Mutating an antibody Fv against a putative SnoaL-like enzyme

The starting design is an antibody Fv that sits on a mostly helical, highly charged face of its target, a putative bacterial SnoaL-like aldol condensation-catalyzing enzyme. The structures here are models, and every verdict on binding is a prediction drawn from scoring the modeled interface, with nothing measured.

Target: MAIDENKRTAVDFFERTFNQKDPEGAAAAYLGDHYIQHNPRAADGAEGFVAFINANRERAPQTRVEIKRAVAEGDHVVLHNRFIRPGVPDLATIDIFRLEQGKIVEHWDVIQEVPEAAANANTMF

Starting design: VH: EVQLQQSGADLVKPGASVKLSCTASGFTISKSIIHWVKQRPEQGLEWIGRIVAKFGTTKYDPKFQGKATITTDTSSNTAYLQLSSLTSEDTAVYYCASEKPPPAPFLAYWGQGTSVTVSS VL: DIQMTQSPASLSASVGETVTITCRASGNVDDGVAWYQQKQGKSPQLLVYSASNLADGVPSRFSGSGSGTQYSLKINSLQPEDFGSYYCQHKFSPSFTFGGGTKLEIK

Here is the predicted structure of the unmutated complex.
């Protein structure tokens, strides 16, 4: 039950941030009093998160996300995502969140561009 | 105890503006998302928009763009809805509501409503 | 924007009956649906969030269900205090749109 709620929280946070284009609302609704960021391009805290998302949106304003898989264990949630960016290569990402008392307090990610050529027909998703 | 206390009823003339208030107690508005909802007499609920108080950023339903302005004053723990260029279509009860923290970030806390009557 | 089509618009029922109110979204809202009750002259009150979770203090005779684009609120064994208006709402679009409402009246 808590694992299912944490998974829903992480999914909703991602959807509100990227598809609803509401990083300020997402931060206010879902982030805890502290937010530890491990992406080297973004600062800690809700302000760092909002600044990073808004900067990315200026560069690629039509970006949308498809959440392909969500897995939860303990207080962690892992999302496997496709970022769709018209005019530039899509991204494949893994995003990991840690939650405390239903709020997101820590984030890691790994980001890779989807290559044009592949050795198989299965996609990265 | 969580409460949203709204300002009293207003009778206003067409073409005027009105500013409605919504004061929070039992929680801090600066950590909250405040929504405004319209209900005309014998009609359903219409979402107007919301403000994320921490950042001062707003979103509005397209039919209220240019009609409604949502602001906050964190020092008084109060949100405001300003309605401009009033017409008879603006005669309604206006509610403020706050999102509940996760896992239920839906409109869990509601004010008592403010009646606005626009008469010629 | 995603539209919510709520049905029926009005419903008459007797105390003790079971009723179901439905909302259809014009696109996938992925369980991002809430249900509200509004009694005459009162503010709306949250009943159900995230499609199926009861809000605090809501009697267990209320239940929400659904997925994708189809959602329902079921009220088992209606009580006198259950008559009033009911609204669905989604949270996954630029607008947080309400359904048109259902007025539940005593037969």
């Amino acid at each position: 039950m808590a694992i299912d709620e944490n998974k829903r929280t992480a999914v909703d946070f991602f959807e509100r941030t990227f598809n609803q284009k509401d990083p300020e609302g997402a931060a206010a609704a879902y982030l805890g009093d502290h937010y530890i960021q491990h992406n080297p391009r973004a600062a800690d805290g809700a302000e760092g998160f909002v600044a990073f998302i808004n900067a990315n949106r200026e560069r690629a304003p039509q970006t949308r996300v498809e959440i392909k898989r969500a897995v939860a264990e303990g207080d962690h949630v892992v999302l496997h995502n496709r970022f769709i960016r018209p005019g530039v290569p899509d991204l494949a990402t893994i995003d990991i969140f840690r939650l405390e008392q239903g709020k997101i307090v820590e984030h890691w990610d790994v980001i890779q561009e989807v290559p044009e050529a592949a050795a198989n027909a299965n996609t990265m998703f | 105890e969580v409460q949203l206390q709204q300002s009293g009823a207003d009778l206003v003339k067409p073409g005027a503006s009105v500013k409605l208030s919504c004061t929070a107690s039992g929680f801090t508005i600066s950590k909250s998302i405040i929504h405004w909802v319209k209900q005309r007499p014998e009609q359903g609920l219409e979402w107007i928009g919301r403000i994320v108080a921490k950042f001062g950023t707003t979103k509005y339903d397209p039919k209220f763009q240019g009609k409604a302005t949502i602001t906050t004053d964190t020092s008084s723990n109060t949100a405001y809805l300003q309605l401009s260029s009033l017409t008879s279509e603006d005669t309604a009860v206006y509610y403020c509501a706050s999102e509940k923290p996760p896992p239920a970030p839906f409109l869990a806390y509601w004010g008592q409503g403010t009646s606005v009557t626009v008469s010629s | 924007d995603i539209q919510m089509t709520q049905s029926p618009a009005s419903l008459s029922a007797s105390v003790g009956e079971t009723v179901t109110i439905t909302c259809r979204a014009s696109g996938n809202v992925d369980d991002g649906v809430a249900w509200y009750q509004q009694k005459q002259g009162k503010s709306p009150q949250l009943l159900v969030y995230s499609a199926s979770n009861l809000a605090d203090g809501v009697p267990s005779r209320f239940s929400g269900s659904g997925s994708g684009t189809q959602y329902s609120l079921k009220i088992n064994s209606l009580q006198p205090e259950d008559f009033g208006s009911y609204y669905c709402q989604h949270k996954f679009s630029p607008s947080f749109t309400f359904g048109g409402g259902t007025k539940l009246e005593i037969k």

Residues are numbered sequentially along each chain. In CDR-H2, heavy-chain V52 rests on target E24 and G25, while F55 lies against target E24, A46, E47 and V50. Around them, heavy-chain R50, K54 and E99 form salt bridges with target D22, E47 and R16, respectively. Light-chain D31 pairs with target R8, and light-chain K91 with target D12. Each round mutates the working design, the best so far, and is compared with it.

Round 1 makes heavy-chain I33S+P102Y, which is inferior by the score. I33 covers target G25 and A28, which serine only grazes. Y102 gives up the proline's packing on target A29, Y30 and K103, instead hydrogen bonding to E5 and lying against G102, while heavy-chain P101 picks up A29. Lost nonpolar packing is a plausible cause, though either mutation could be responsible.

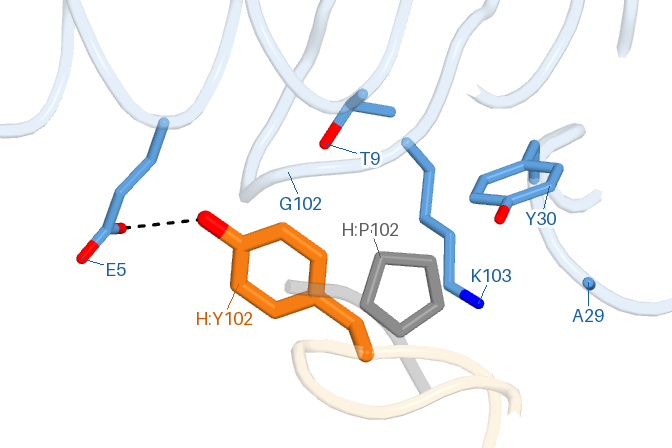
Heavy-chain P102Y near target E5, A29, Y30 and K103, with the old side chain gray, the new one orange and target residues blue. The close-ups each come from a single predicted structure, whose polar contacts are dashed; a bond that most other predictions lack is treated as absent in the text.

Round 2, heavy-chain K59W + light-chain S93Y, scores about level with the working design. Tryptophan lies against target K21 and D22 but loses the lysine's hydrogen bonds to the backbone of Q20 and K21. The tyrosine makes fuller contact with target Q20 than serine does. Added packing may offset the lost polar bonds, and neither mutation is kept.

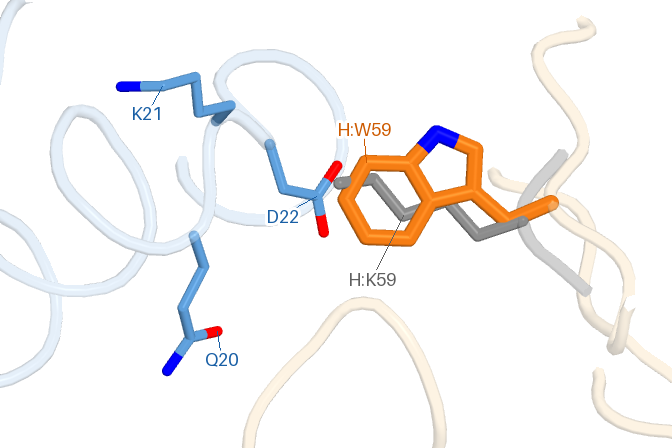
Heavy-chain K59W with target Q20, K21 and D22.

In round 3, heavy-chain K31H leaves the score essentially unchanged. The CDR-H1 lysine forms a salt bridge with target D33, whereas histidine finds no lasting partner. That bridge seems to contribute little, as is common for ion pairs exposed to water.

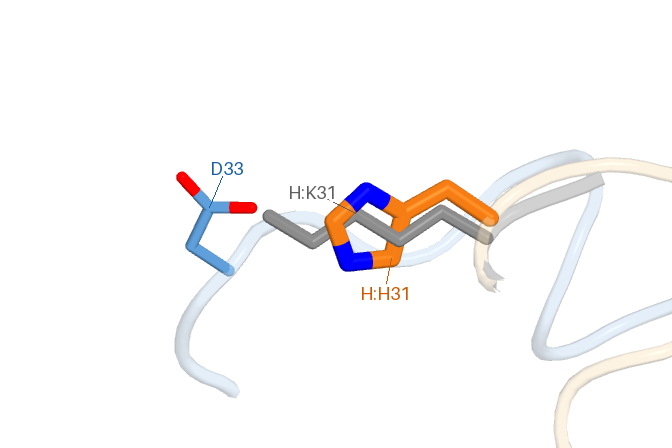
Heavy-chain K31H with target D33.

Round 4 brings heavy-chain V52Y+K59S, and the score is far inferior. The variant cannot be placed reliably on the target, so its contacts are unknown. Valine fits against target E24 and G25 at a helix surface, where tyrosine may be too bulky. Serine is also probably too short for the backbone bonds made by K59, so the blame cannot be assigned.

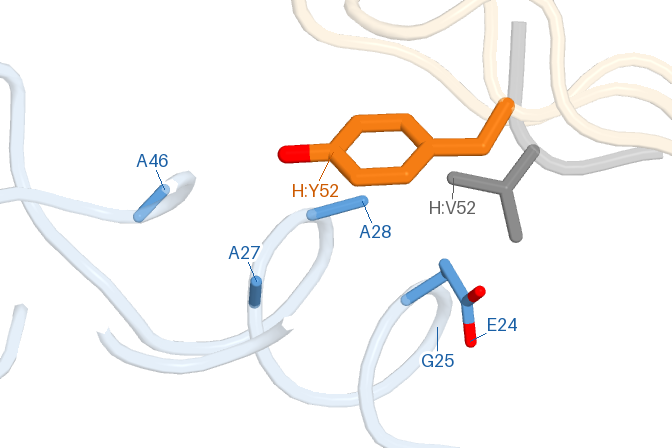
Heavy-chain V52Y with target E24, G25, A27, A28 and A46.

Light-chain S93K+F96Y, in round 5, is neither superior nor inferior. In CDR-L3, the lysine loses the serine's glancing contact with target Q20, while the tyrosine hydroxyl turns a faint contact with target R16 into a hydrogen bond. The new bond brings no net predicted gain in this pairing.

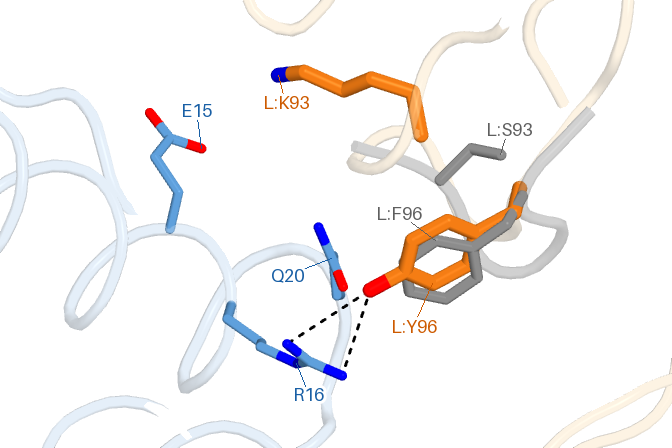
Light-chain S93K+F96Y with target E15, R16 and Q20.

Round 6 tests light-chain F92Y, with much the same score. The ring shifts its contact from target E15 to Q20, and light-chain S93 also settles against Q20. This looks like an even trade between neighboring surfaces.

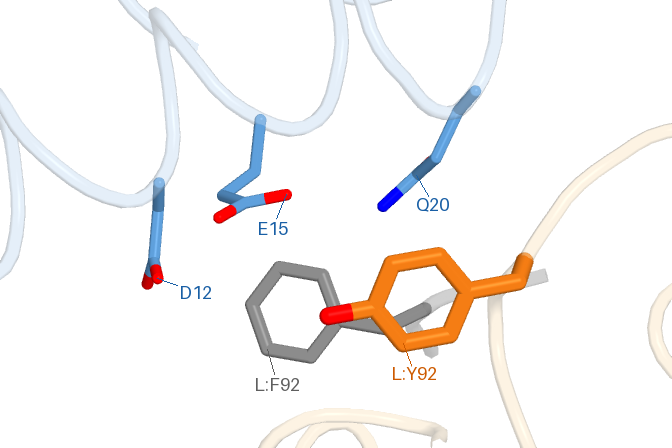
Light-chain F92Y with target D12, E15 and Q20.

Heavy-chain V52H, in round 7, is inferior by a wide margin. No dependable binding pose emerges, and this time a single mutation is responsible. Target G25 has no side chain, so a partner can approach the helix closely there. I infer that valine suits this tight spot and a larger ring does not, which would also fit the V52Y result.

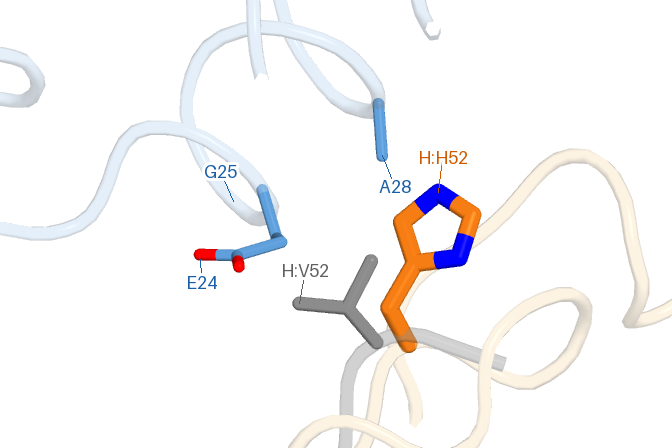
Heavy-chain V52H, overlaid on the earlier design's pose, with target E24, G25 and A28.

Round 8 makes heavy-chain K54R+P103Q, which is superior by the score. Arginine retains the salt bridge to target E47, and its guanidinium group may engage the carboxylate better than lysine's amine. Neither proline nor glutamine at heavy-chain 103 holds a steady contact with the target, although removing a proline could reshape CDR-H3. The contacts do not show which mutation helps, and both enter the working design.

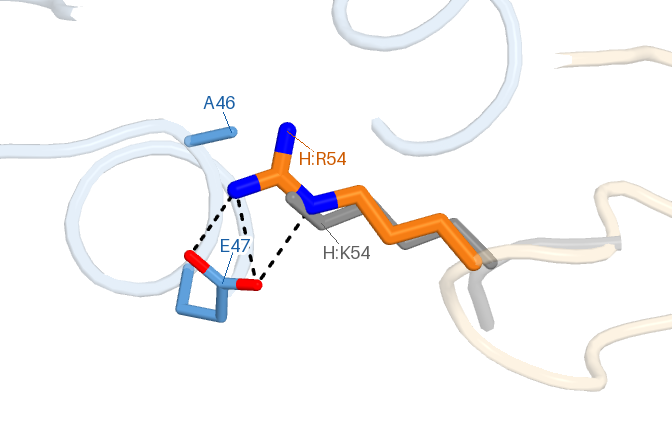
Heavy-chain K54R with target A46 and E47.

In round 9, light-chain S50E+N53T makes no real difference to the score. Both CDR-L2 residues start out just brushing target R8. Threonine does the same, while glutamate packs against R8 but also approaches the like charge of target D12, so attraction and repulsion may cancel.

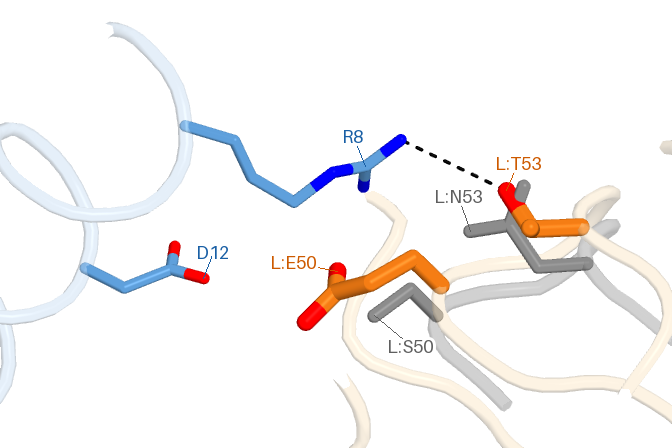
Light-chain S50E+N53T with target R8 and D12.

Round 10, heavy-chain P105G + light-chain N53T, comes out about even. Glycine keeps the proline's slight contact with target R16 and loses the one with Y30, while heavy-chain P101 comes to rest on target K103. The threonine again only skims target R8. Both mutated positions appear peripheral.

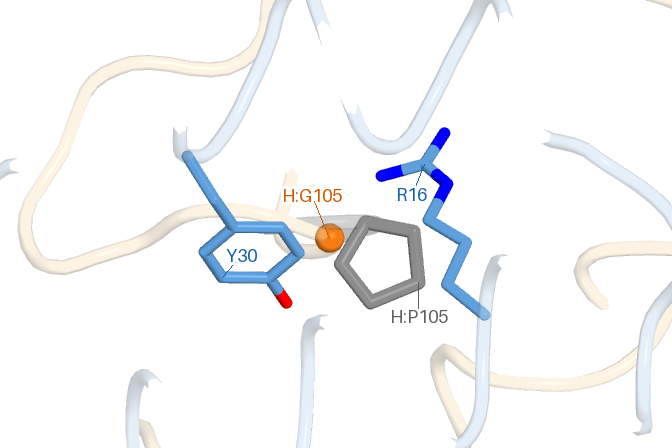
Heavy-chain P105G with target R16 and Y30.

With heavy-chain R50Y+E99Y in round 11, the score is greatly inferior. The model no longer settles on a trustworthy pose. These mutations remove the charges that pair with target D22 and R16 and put two bulky rings in their place. Lost charge pairing or crowding, at either position, could account for the drop.

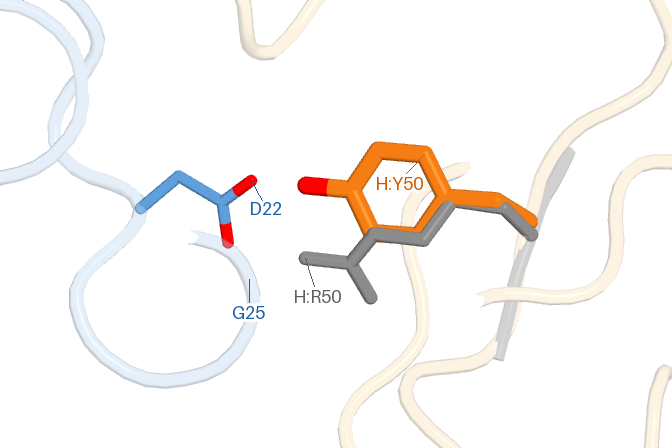
Heavy-chain R50Y, overlaid on the earlier design's pose, with target D22 and G25.

Round 12 introduces heavy-chain P101L + light-chain S50G, and the score barely moves. Leucine lies on target Y30 and K103 where proline contacts A29, and heavy-chain I33 now reaches A29. Glycine gives up a marginal contact with target R8. The packing seems to be redistributed without being improved.

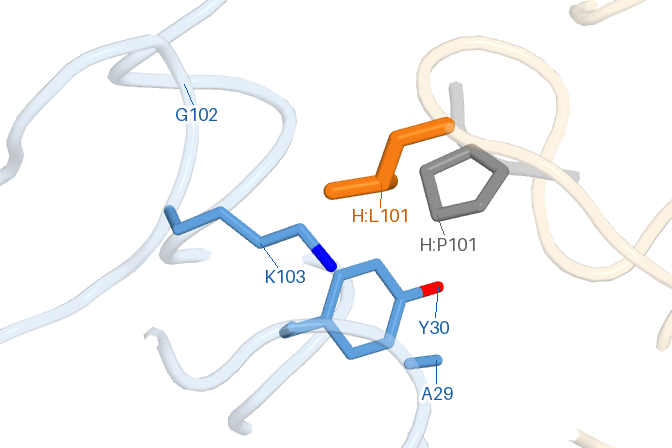
Heavy-chain P101L with target A29, Y30, G102 and K103.

Heavy-chain T57D, in round 13, proves superior by the score. Like threonine, aspartate packs against target E24, but it also puts a negative charge near D22 and E24, which would ordinarily be unfavorable. The contacts do not explain the gain. Nearby heavy-chain R50 and K59 might compensate for the charge, but that is conjecture. The working design takes on D57.

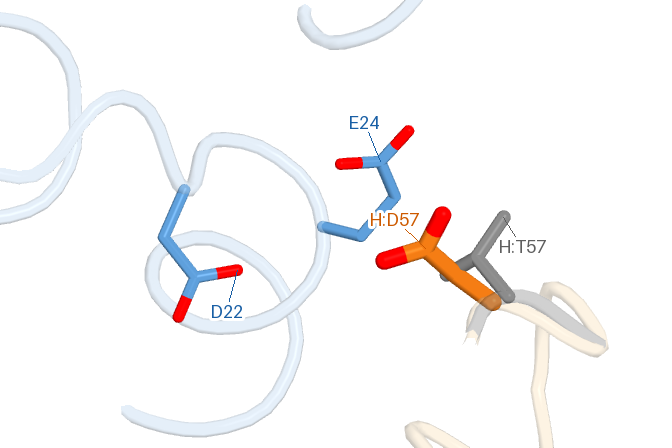
Heavy-chain T57D with target D22 and E24.

Round 14 makes heavy-chain R54I+E99N, which is far inferior by the score. Neutral residues replace the salt-bridge partners of target E47 and R16, and the pose becomes too uncertain to read. Both variants lacking E99 fare very badly, suggesting that its bridge matters, but each also loses another bridge.

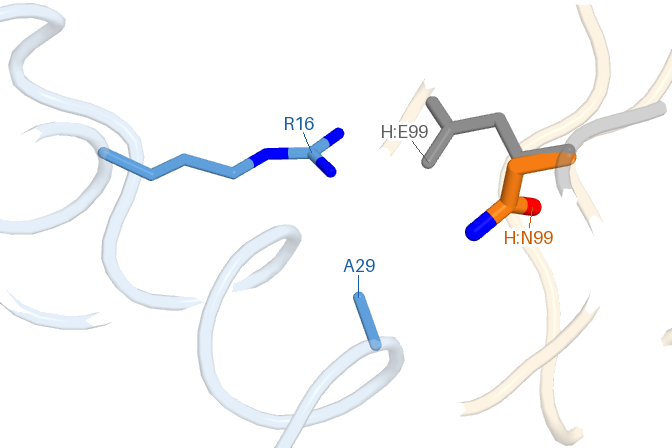
Heavy-chain E99N, overlaid on the earlier design's pose, with target R16 and A29.

The best design overall carries heavy-chain K54R+T57D+P103Q and is superior to the start by the score.

Final design: VH: EVQLQQSGADLVKPGASVKLSCTASGFTISKSIIHWVKQRPEQGLEWIGRIVARFGDTKYDPKFQGKATITTDTSSNTAYLQLSSLTSEDTAVYYCASEKPPQAPFLAYWGQGTSVTVSS VL: DIQMTQSPASLSASVGETVTITCRASGNVDDGVAWYQQKQGKSPQLLVYSASNLADGVPSRFSGSGSGTQYSLKINSLQPEDFGSYYCQHKFSPSFTFGGGTKLEIK

Its interface is modeled with confidence. The three salt bridges from heavy-chain positions 50, 54 and 99 persist, and heavy-chain A104 packs against target Y30 with a backbone hydrogen bond. The light chain's steady contacts are now F92 and S93 against target Q20.

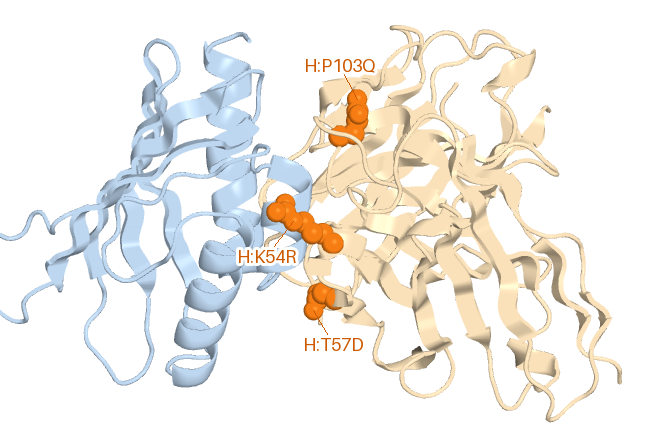
The final complex, with the target pale blue, the binder pale orange and side chains that differ from the start as orange spheres.

For this target, the predictions favor a heavy-chain interface of close nonpolar packing flanked by charge pairs. That means a compact valine at heavy-chain 52 against target E24, with I33 over target G25 and A28, and F55 against target A46 and V50, although F55 is never varied. They favor keeping positive side chains at heavy-chain 50 and 54 for target D22 and E47, and a carboxylate at heavy-chain 99 for target R16. Aspartate is preferred to threonine at heavy-chain 57 despite its acidic neighbors, and R54 and Q103 are supported as a pair. Heavy-chain 31 and the light-chain positions tried appear tolerant but offer no predicted gain. The changes to avoid are a ring at heavy-chain 52, I33S together with P102Y, and removal of the heavy-chain 99 salt bridge along with that at 50 or 54.